Scientist: The target is the TnpV protein: MNNPNSPNLTYREIDGLLYPNLNISNKAKVDQQPLGRYGRMAMSYLRDNHPQRFQILLMQGILMETLHNAEQEALERMEQMTEQLLRLRPMPKTDDTLERTRHLNQIKSTAEELVLNDIVLKPR

The starting antibody Fv, numbered sequentially along each chain, is: VH: QVQLVQSGAEVKKPGSSVKVSCKASGGNFRRLRIHWVRQAPGQGLEWMGIIILRYNRTYYNQRFKGRVTITADESTSTAYMELSSLRSEDTAVYYCAREESYDTGEIVKIVWGQGTLVTVSS VL: DIVMTQTPLSLSVTPGQPASISCRSSQSVVNKLGVNELHWYLQKPGQSPQLLIYEASNRASGVPDRFSGSGSGTDFTLKISRVEAEDVGVYYCMQSLEYPYTFGQGTKLEIK

Colleague: All structures and outcomes here come from computation, not from measurement.

Scientist: VH R54 only grazes target E79. Is predicted binding up, down or flat after VH R54W?

Colleague: Far down, so the start remains the working design. No reliable pose emerges. So faint a contact hardly explains the drop, though positive charge may matter near this acidic residue.

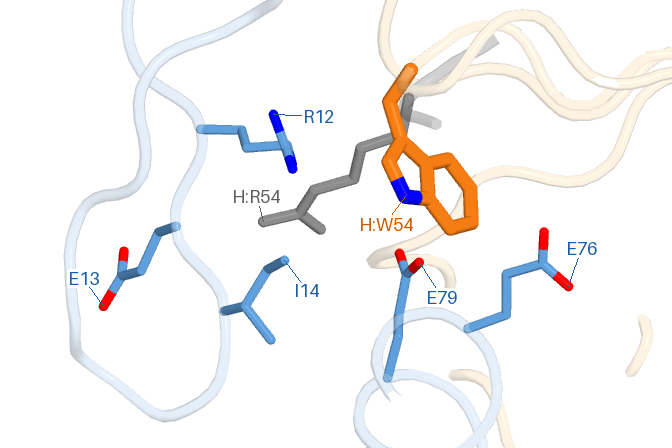
VH R54W overlaid on the earlier pose near target E76 and E79, with the old side chain gray, the new one orange and target residues blue. Dashes in these pictures mark polar contacts in a single prediction; the discussion ignores those that don't recur across predictions.

Scientist: VH Y55 rests against target L75 and E76 and hydrogen-bonds to the L75 backbone, while VL N31 hydrogen-bonds to target Q84. What happens with VH Y55E + VL N31H?

Colleague: Predicted binding deteriorates sharply, with no trustworthy pose. Glutamate may be repelled by the target's acids, but the two effects cannot be separated.

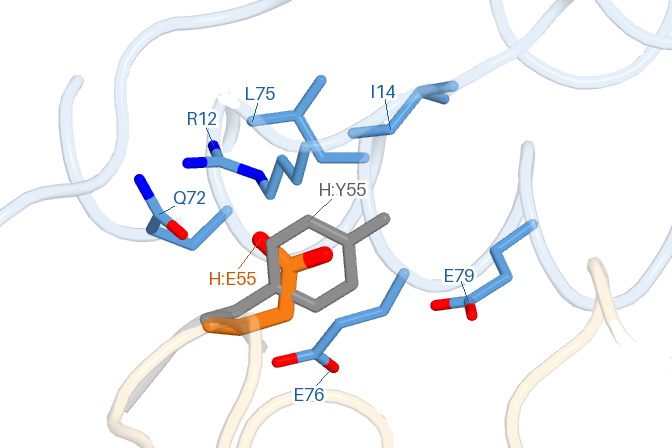
VH Y55E overlaid on the earlier pose near target L75, E76 and E79.

Scientist: VH R57 lies against target Q72 and salt-bridges to E76. Is VH R57Y likely to gain or lose affinity?

Colleague: It is expected to lose affinity. Its placement is uncertain, but tyrosine cannot form that salt bridge, which may explain the loss.

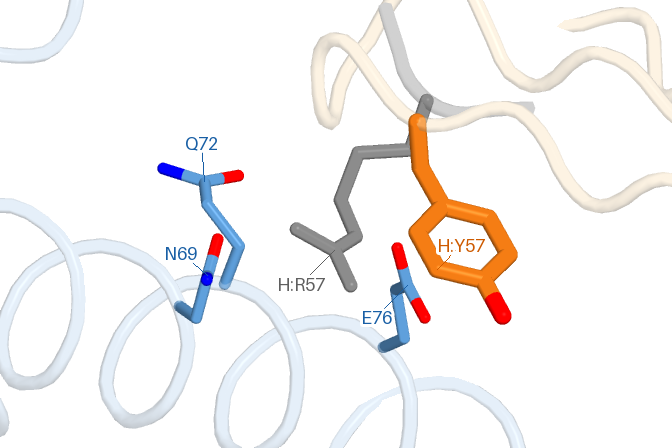
VH R57Y overlaid on the earlier pose near target N69, Q72 and E76.

Scientist: VH R33 pairs with target E83, as VH R57 does with E76. What would you expect from VH R33N + VH R57S?

Colleague: Much weaker predicted binding, without a dependable pose. Removing both positive charges from an acidic surface is the likely cause.

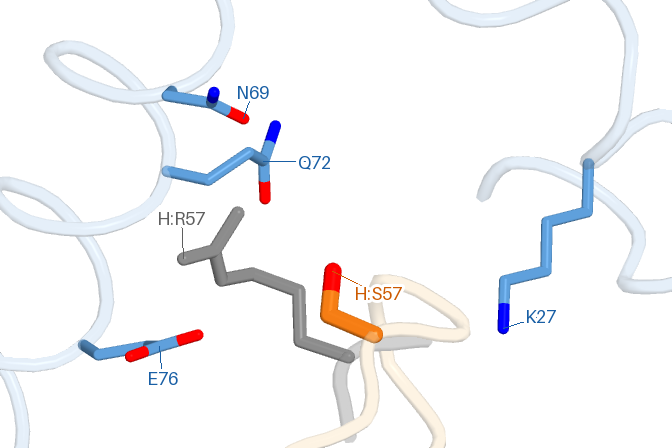
VH R57S overlaid on the earlier pose near target Q72 and E76.

Scientist: VH R31 has no lasting target contact, and VH T104 just brushes target L86. Up, down or flat after VH R31H + VH T104F?

Colleague: About flat in the prediction, so neither is kept. Neither new residue holds a contact, although VL V35 now meets target L88. Both positions seem peripheral.

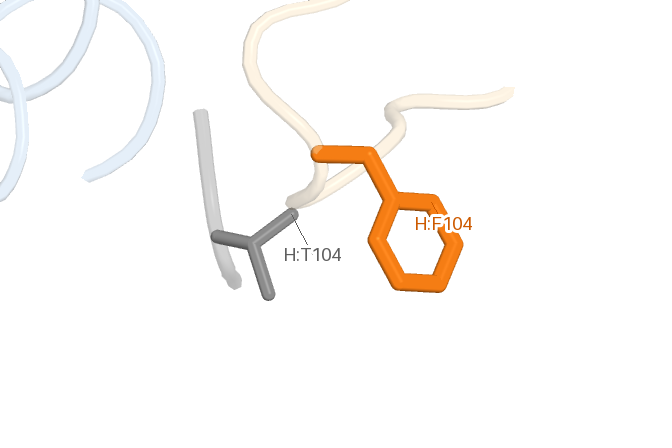
VH T104F, with the old binder overlaid on the new pose and no target residue close enough to draw.

Scientist: VH N56 also lacks a steady contact. What happens when the binder carries VH N56Y?

Colleague: Modelled binding stays about level, and asparagine stays. Tyrosine finds no stable partner either, so its bulk apparently adds little.

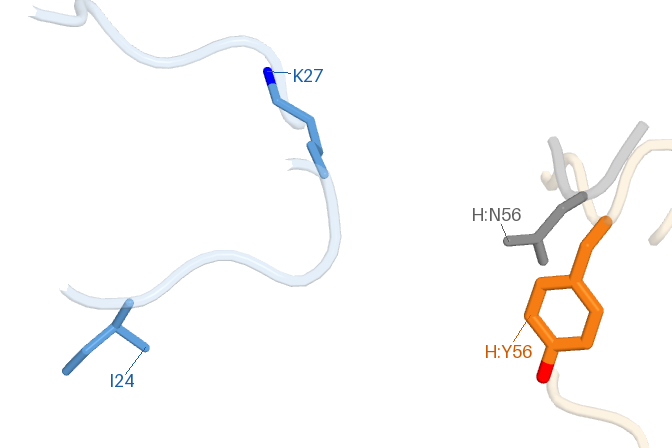
VH N56Y near target I24 and K27.

Scientist: Back to VH Y55, which sits on target L75 and E76. Would VH Y55M gain or lose affinity?

Colleague: It is predicted to lose a great deal, and no convincing pose forms. Methionine is hydrophobic but flexible, so the site may need a broad, rigid ring.

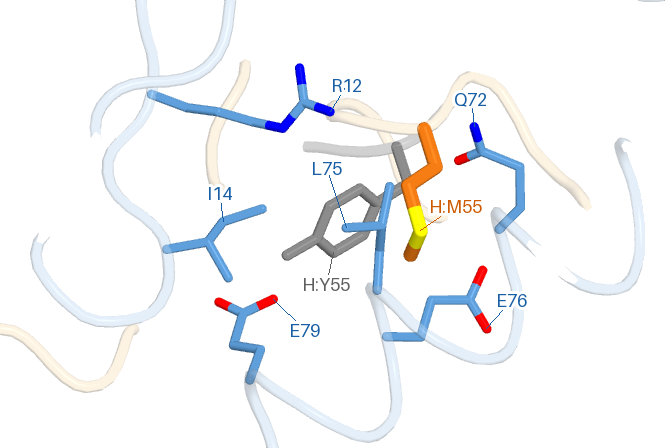
VH Y55M overlaid on the earlier pose near target L75, E76 and E79.

Scientist: What should VH R33H + VH R57S do, given those arginines' salt bridges to target E83 and E76?

Colleague: Greatly weaken predicted binding, leaving the pose unresolved. Histidine is mostly uncharged at neutral pH, so this pair probably forfeits both bridges too. Each substitution's share is unknown.

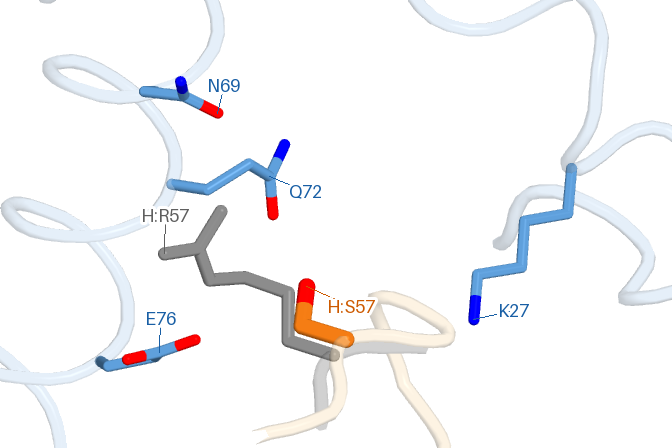
VH R57S overlaid on the earlier pose beside target N69, Q72 and E76.

Scientist: VH N56F + VH R57G replaces the unengaged asparagine and the arginine touching target Q72 and E76. Up, down or flat?

Colleague: Computed binding is far down, with no reliable placement. Losing the arginine fits the other declines involving VH R57, though glycine's flexibility or the added ring could contribute.

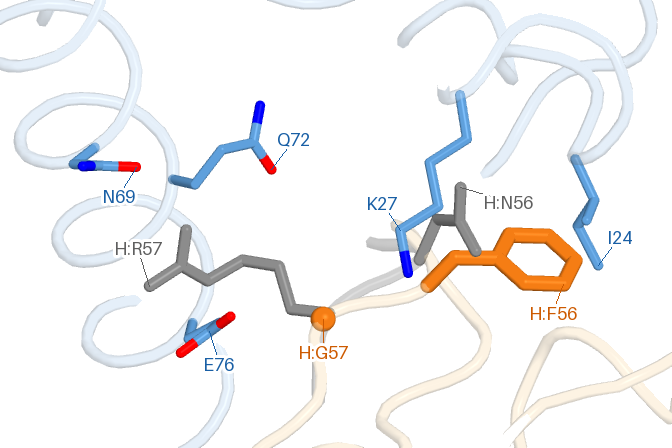
VH N56F + VH R57G overlaid on the earlier pose near target K27, Q72 and E76.

Scientist: VH I52 presses against target E76. What happens with VH I52K?

Colleague: Predicted binding improves, and this becomes the working design. Lysine keeps the packing and adds a salt bridge to target E76. It probably helps by offering that acid a countercharge where isoleucine offers only hydrocarbon.

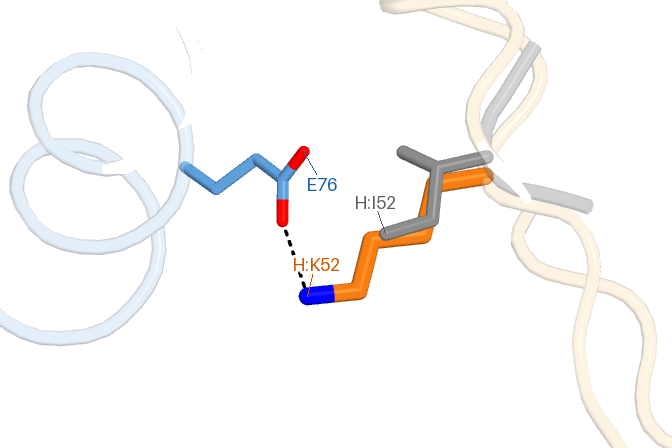
VH I52K beside target E76.

Scientist: VH Y55 now lies across target L75, E76 and E79, hydrogen-bonding to E79 and the L75 backbone. Is VH Y55F likely to gain or lose affinity?

Colleague: It is expected to gain, and it is carried forward. Phenylalanine keeps the packing without those hydrogen bonds. VH R57 also loses a hydrogen bond to target N69, and VH S101 its packing against E79. The ring seems to be what counts, though the contacts don't explain why dropping the hydroxyl helps.

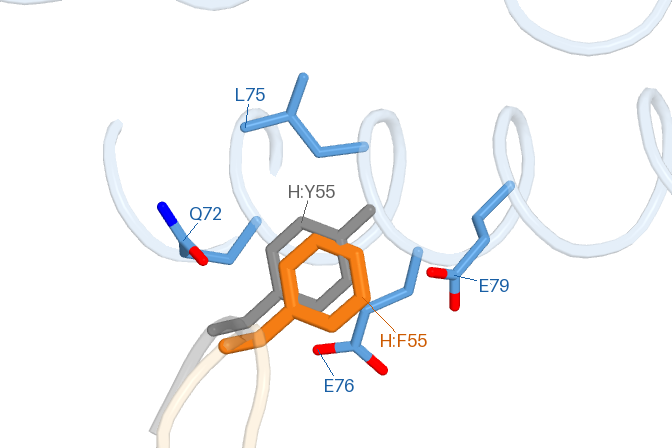
VH Y55F with target Q72, L75, E76 and E79.

Scientist: VL N31 hydrogen-bonds to target Q84. What would you expect VL N31Q to do?

Colleague: Weaken binding, by the prediction. Glutamine keeps the bond and packs against target Q84, but VL E55 loses its own hydrogen bond there. The longer side chain may disturb a shared polar network.

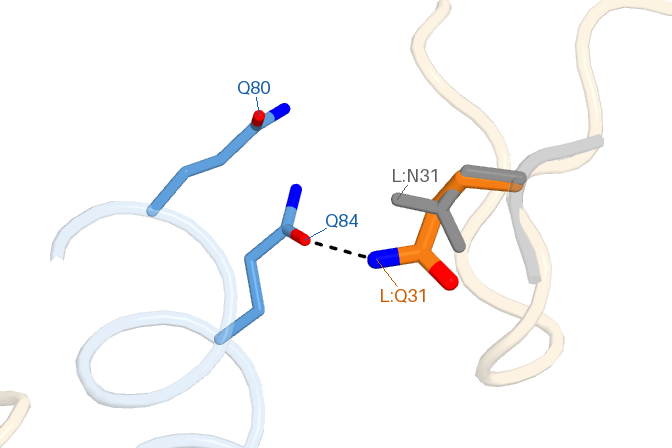
VL N31Q beside target Q80 and Q84.

Scientist: VH S101 now only skims target E83. Up, down or flat after VH S101T?

Colleague: Predicted binding is roughly flat, so serine stays. Threonine leans on target E79, apparently too modest a gain to matter.

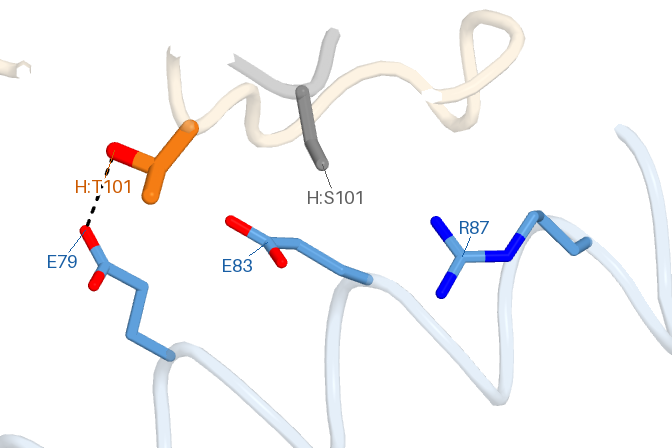
VH S101T with target E79, E83 and R87.

Scientist: In the working design, VH R54 lies against target E79 and salt-bridges to it. What happens with VH R54F?

Colleague: Modelled binding deteriorates badly. Phenylalanine scarcely reaches target E79, although VH R57 gains packing against E76. As with tryptophan, a ring seems unable to replace the positive charge here.

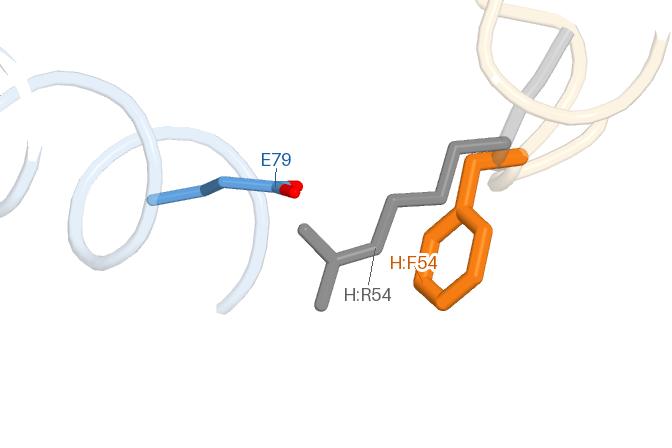
VH R54F beside target E79.

Scientist: VH F55 covers target L75, E76 and E79. Would VH F55S gain or lose affinity?

Colleague: It is predicted to lose heavily. Serine touches and hydrogen-bonds to target E76 but gives up L75 and E79. A polar bond apparently cannot make up for the ring's broad contact.

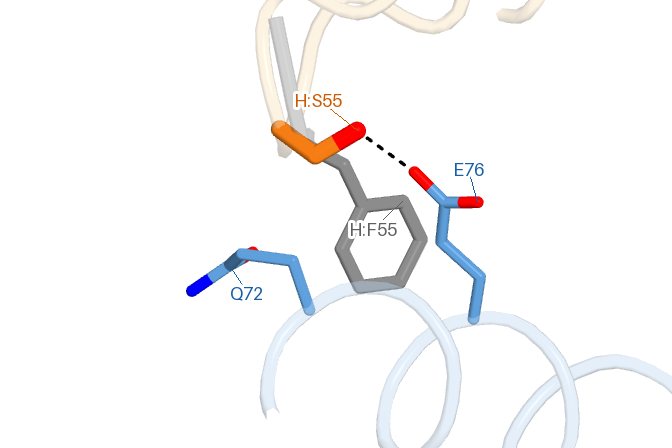
VH F55S near target Q72 and E76, with the old binder overlaid on the new pose.

Scientist: What do you expect from VL N31P, replacing the asparagine bonded to target Q84?

Colleague: Much weaker computed binding. Proline hardly touches target Q84, and packing is lost between VL K32 and target D118, VL L33 and target L114, and VH V108 and target R87. Proline cannot donate a hydrogen bond and may reshape CDR-L1.

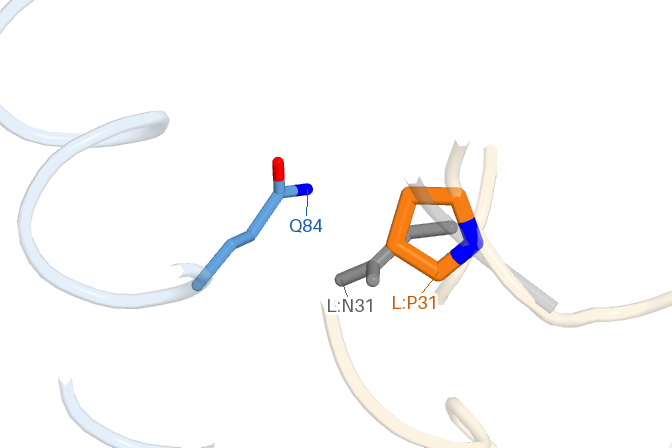
VL N31P near target Q84, with the old binder overlaid on the new pose.

Scientist: VH Y102 has no stable contact, while VL L33 nestles against target M81, L85 and L114. Up, down or flat after VH Y102S + VL L33I?

Colleague: Up in the prediction, and both join the working design. VH S102 makes a backbone hydrogen bond to target E83, and VH S101 regains packing against E79. VL I33 trades target M81 for Q84 while keeping L85 and L114. Serine may let CDR-H3 settle closer, or isoleucine may fit better, but neither can be credited alone.

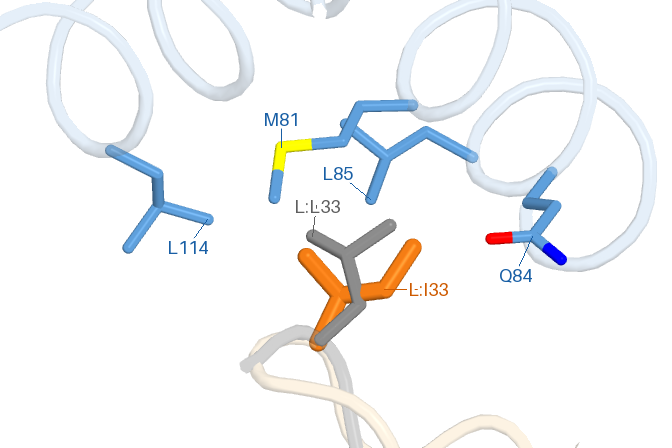
VL L33I with target M81, Q84, L85 and L114.

Scientist: Which design comes out best overall?

Colleague: The one carrying VH I52K + VH Y55F + VH Y102S + VL L33I. It has a confidently modelled interface and is predicted to bind far better than the start. Its sequence is: VH: QVQLVQSGAEVKKPGSSVKVSCKASGGNFRRLRIHWVRQAPGQGLEWMGIIKLRFNRTYYNQRFKGRVTITADESTSTAYMELSSLRSEDTAVYYCAREESSDTGEIVKIVWGQGTLVTVSS VL: DIVMTQTPLSLSVTPGQPASISCRSSQSVVNKIGVNELHWYLQKPGQSPQLLIYEASNRASGVPDRFSGSGSGTDFTLKISRVEAEDVGVYYCMQSLEYPYTFGQGTKLEIK

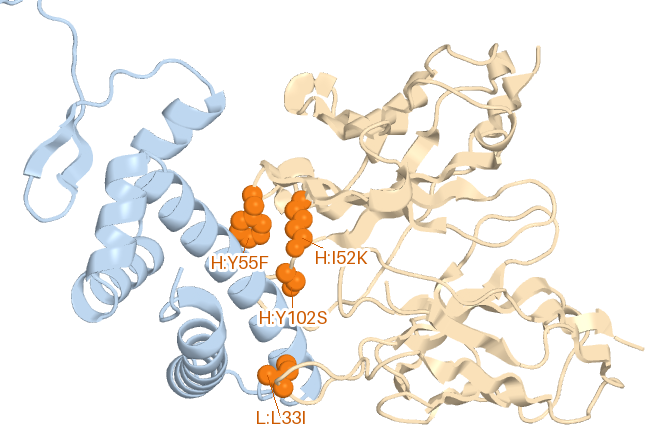
The whole final complex, with the target pale blue, the binder pale orange and side chains that differ from the start as orange spheres.

Scientist: What does this target want from a binder?

Colleague: The predictions favor positive side chains along its acidic helical face: VH K52 and R57 at target E76, VH R54 at E79, and VH R33 at E79 and E83. They favor an aromatic ring at VH position 55, preferably phenylalanine, with VH Y59, S101 and S102 supplying hydrogen bonds to the same acids.

In VL, they favor a short amide at position 31, sharing target Q84 with VL E37 and E55, and a branched hydrophobic residue at position 33 against target L85 and L114. Salt bridges from VL K32 to target D118 and VL E55 to target R87 complete that side.

They argue against trading the interface arginines for neutral residues, removing the ring at VH position 55, or putting glutamine or proline at VL position 31. Adding rings at VH positions 56 and 104 brings no predicted benefit in the variants tried.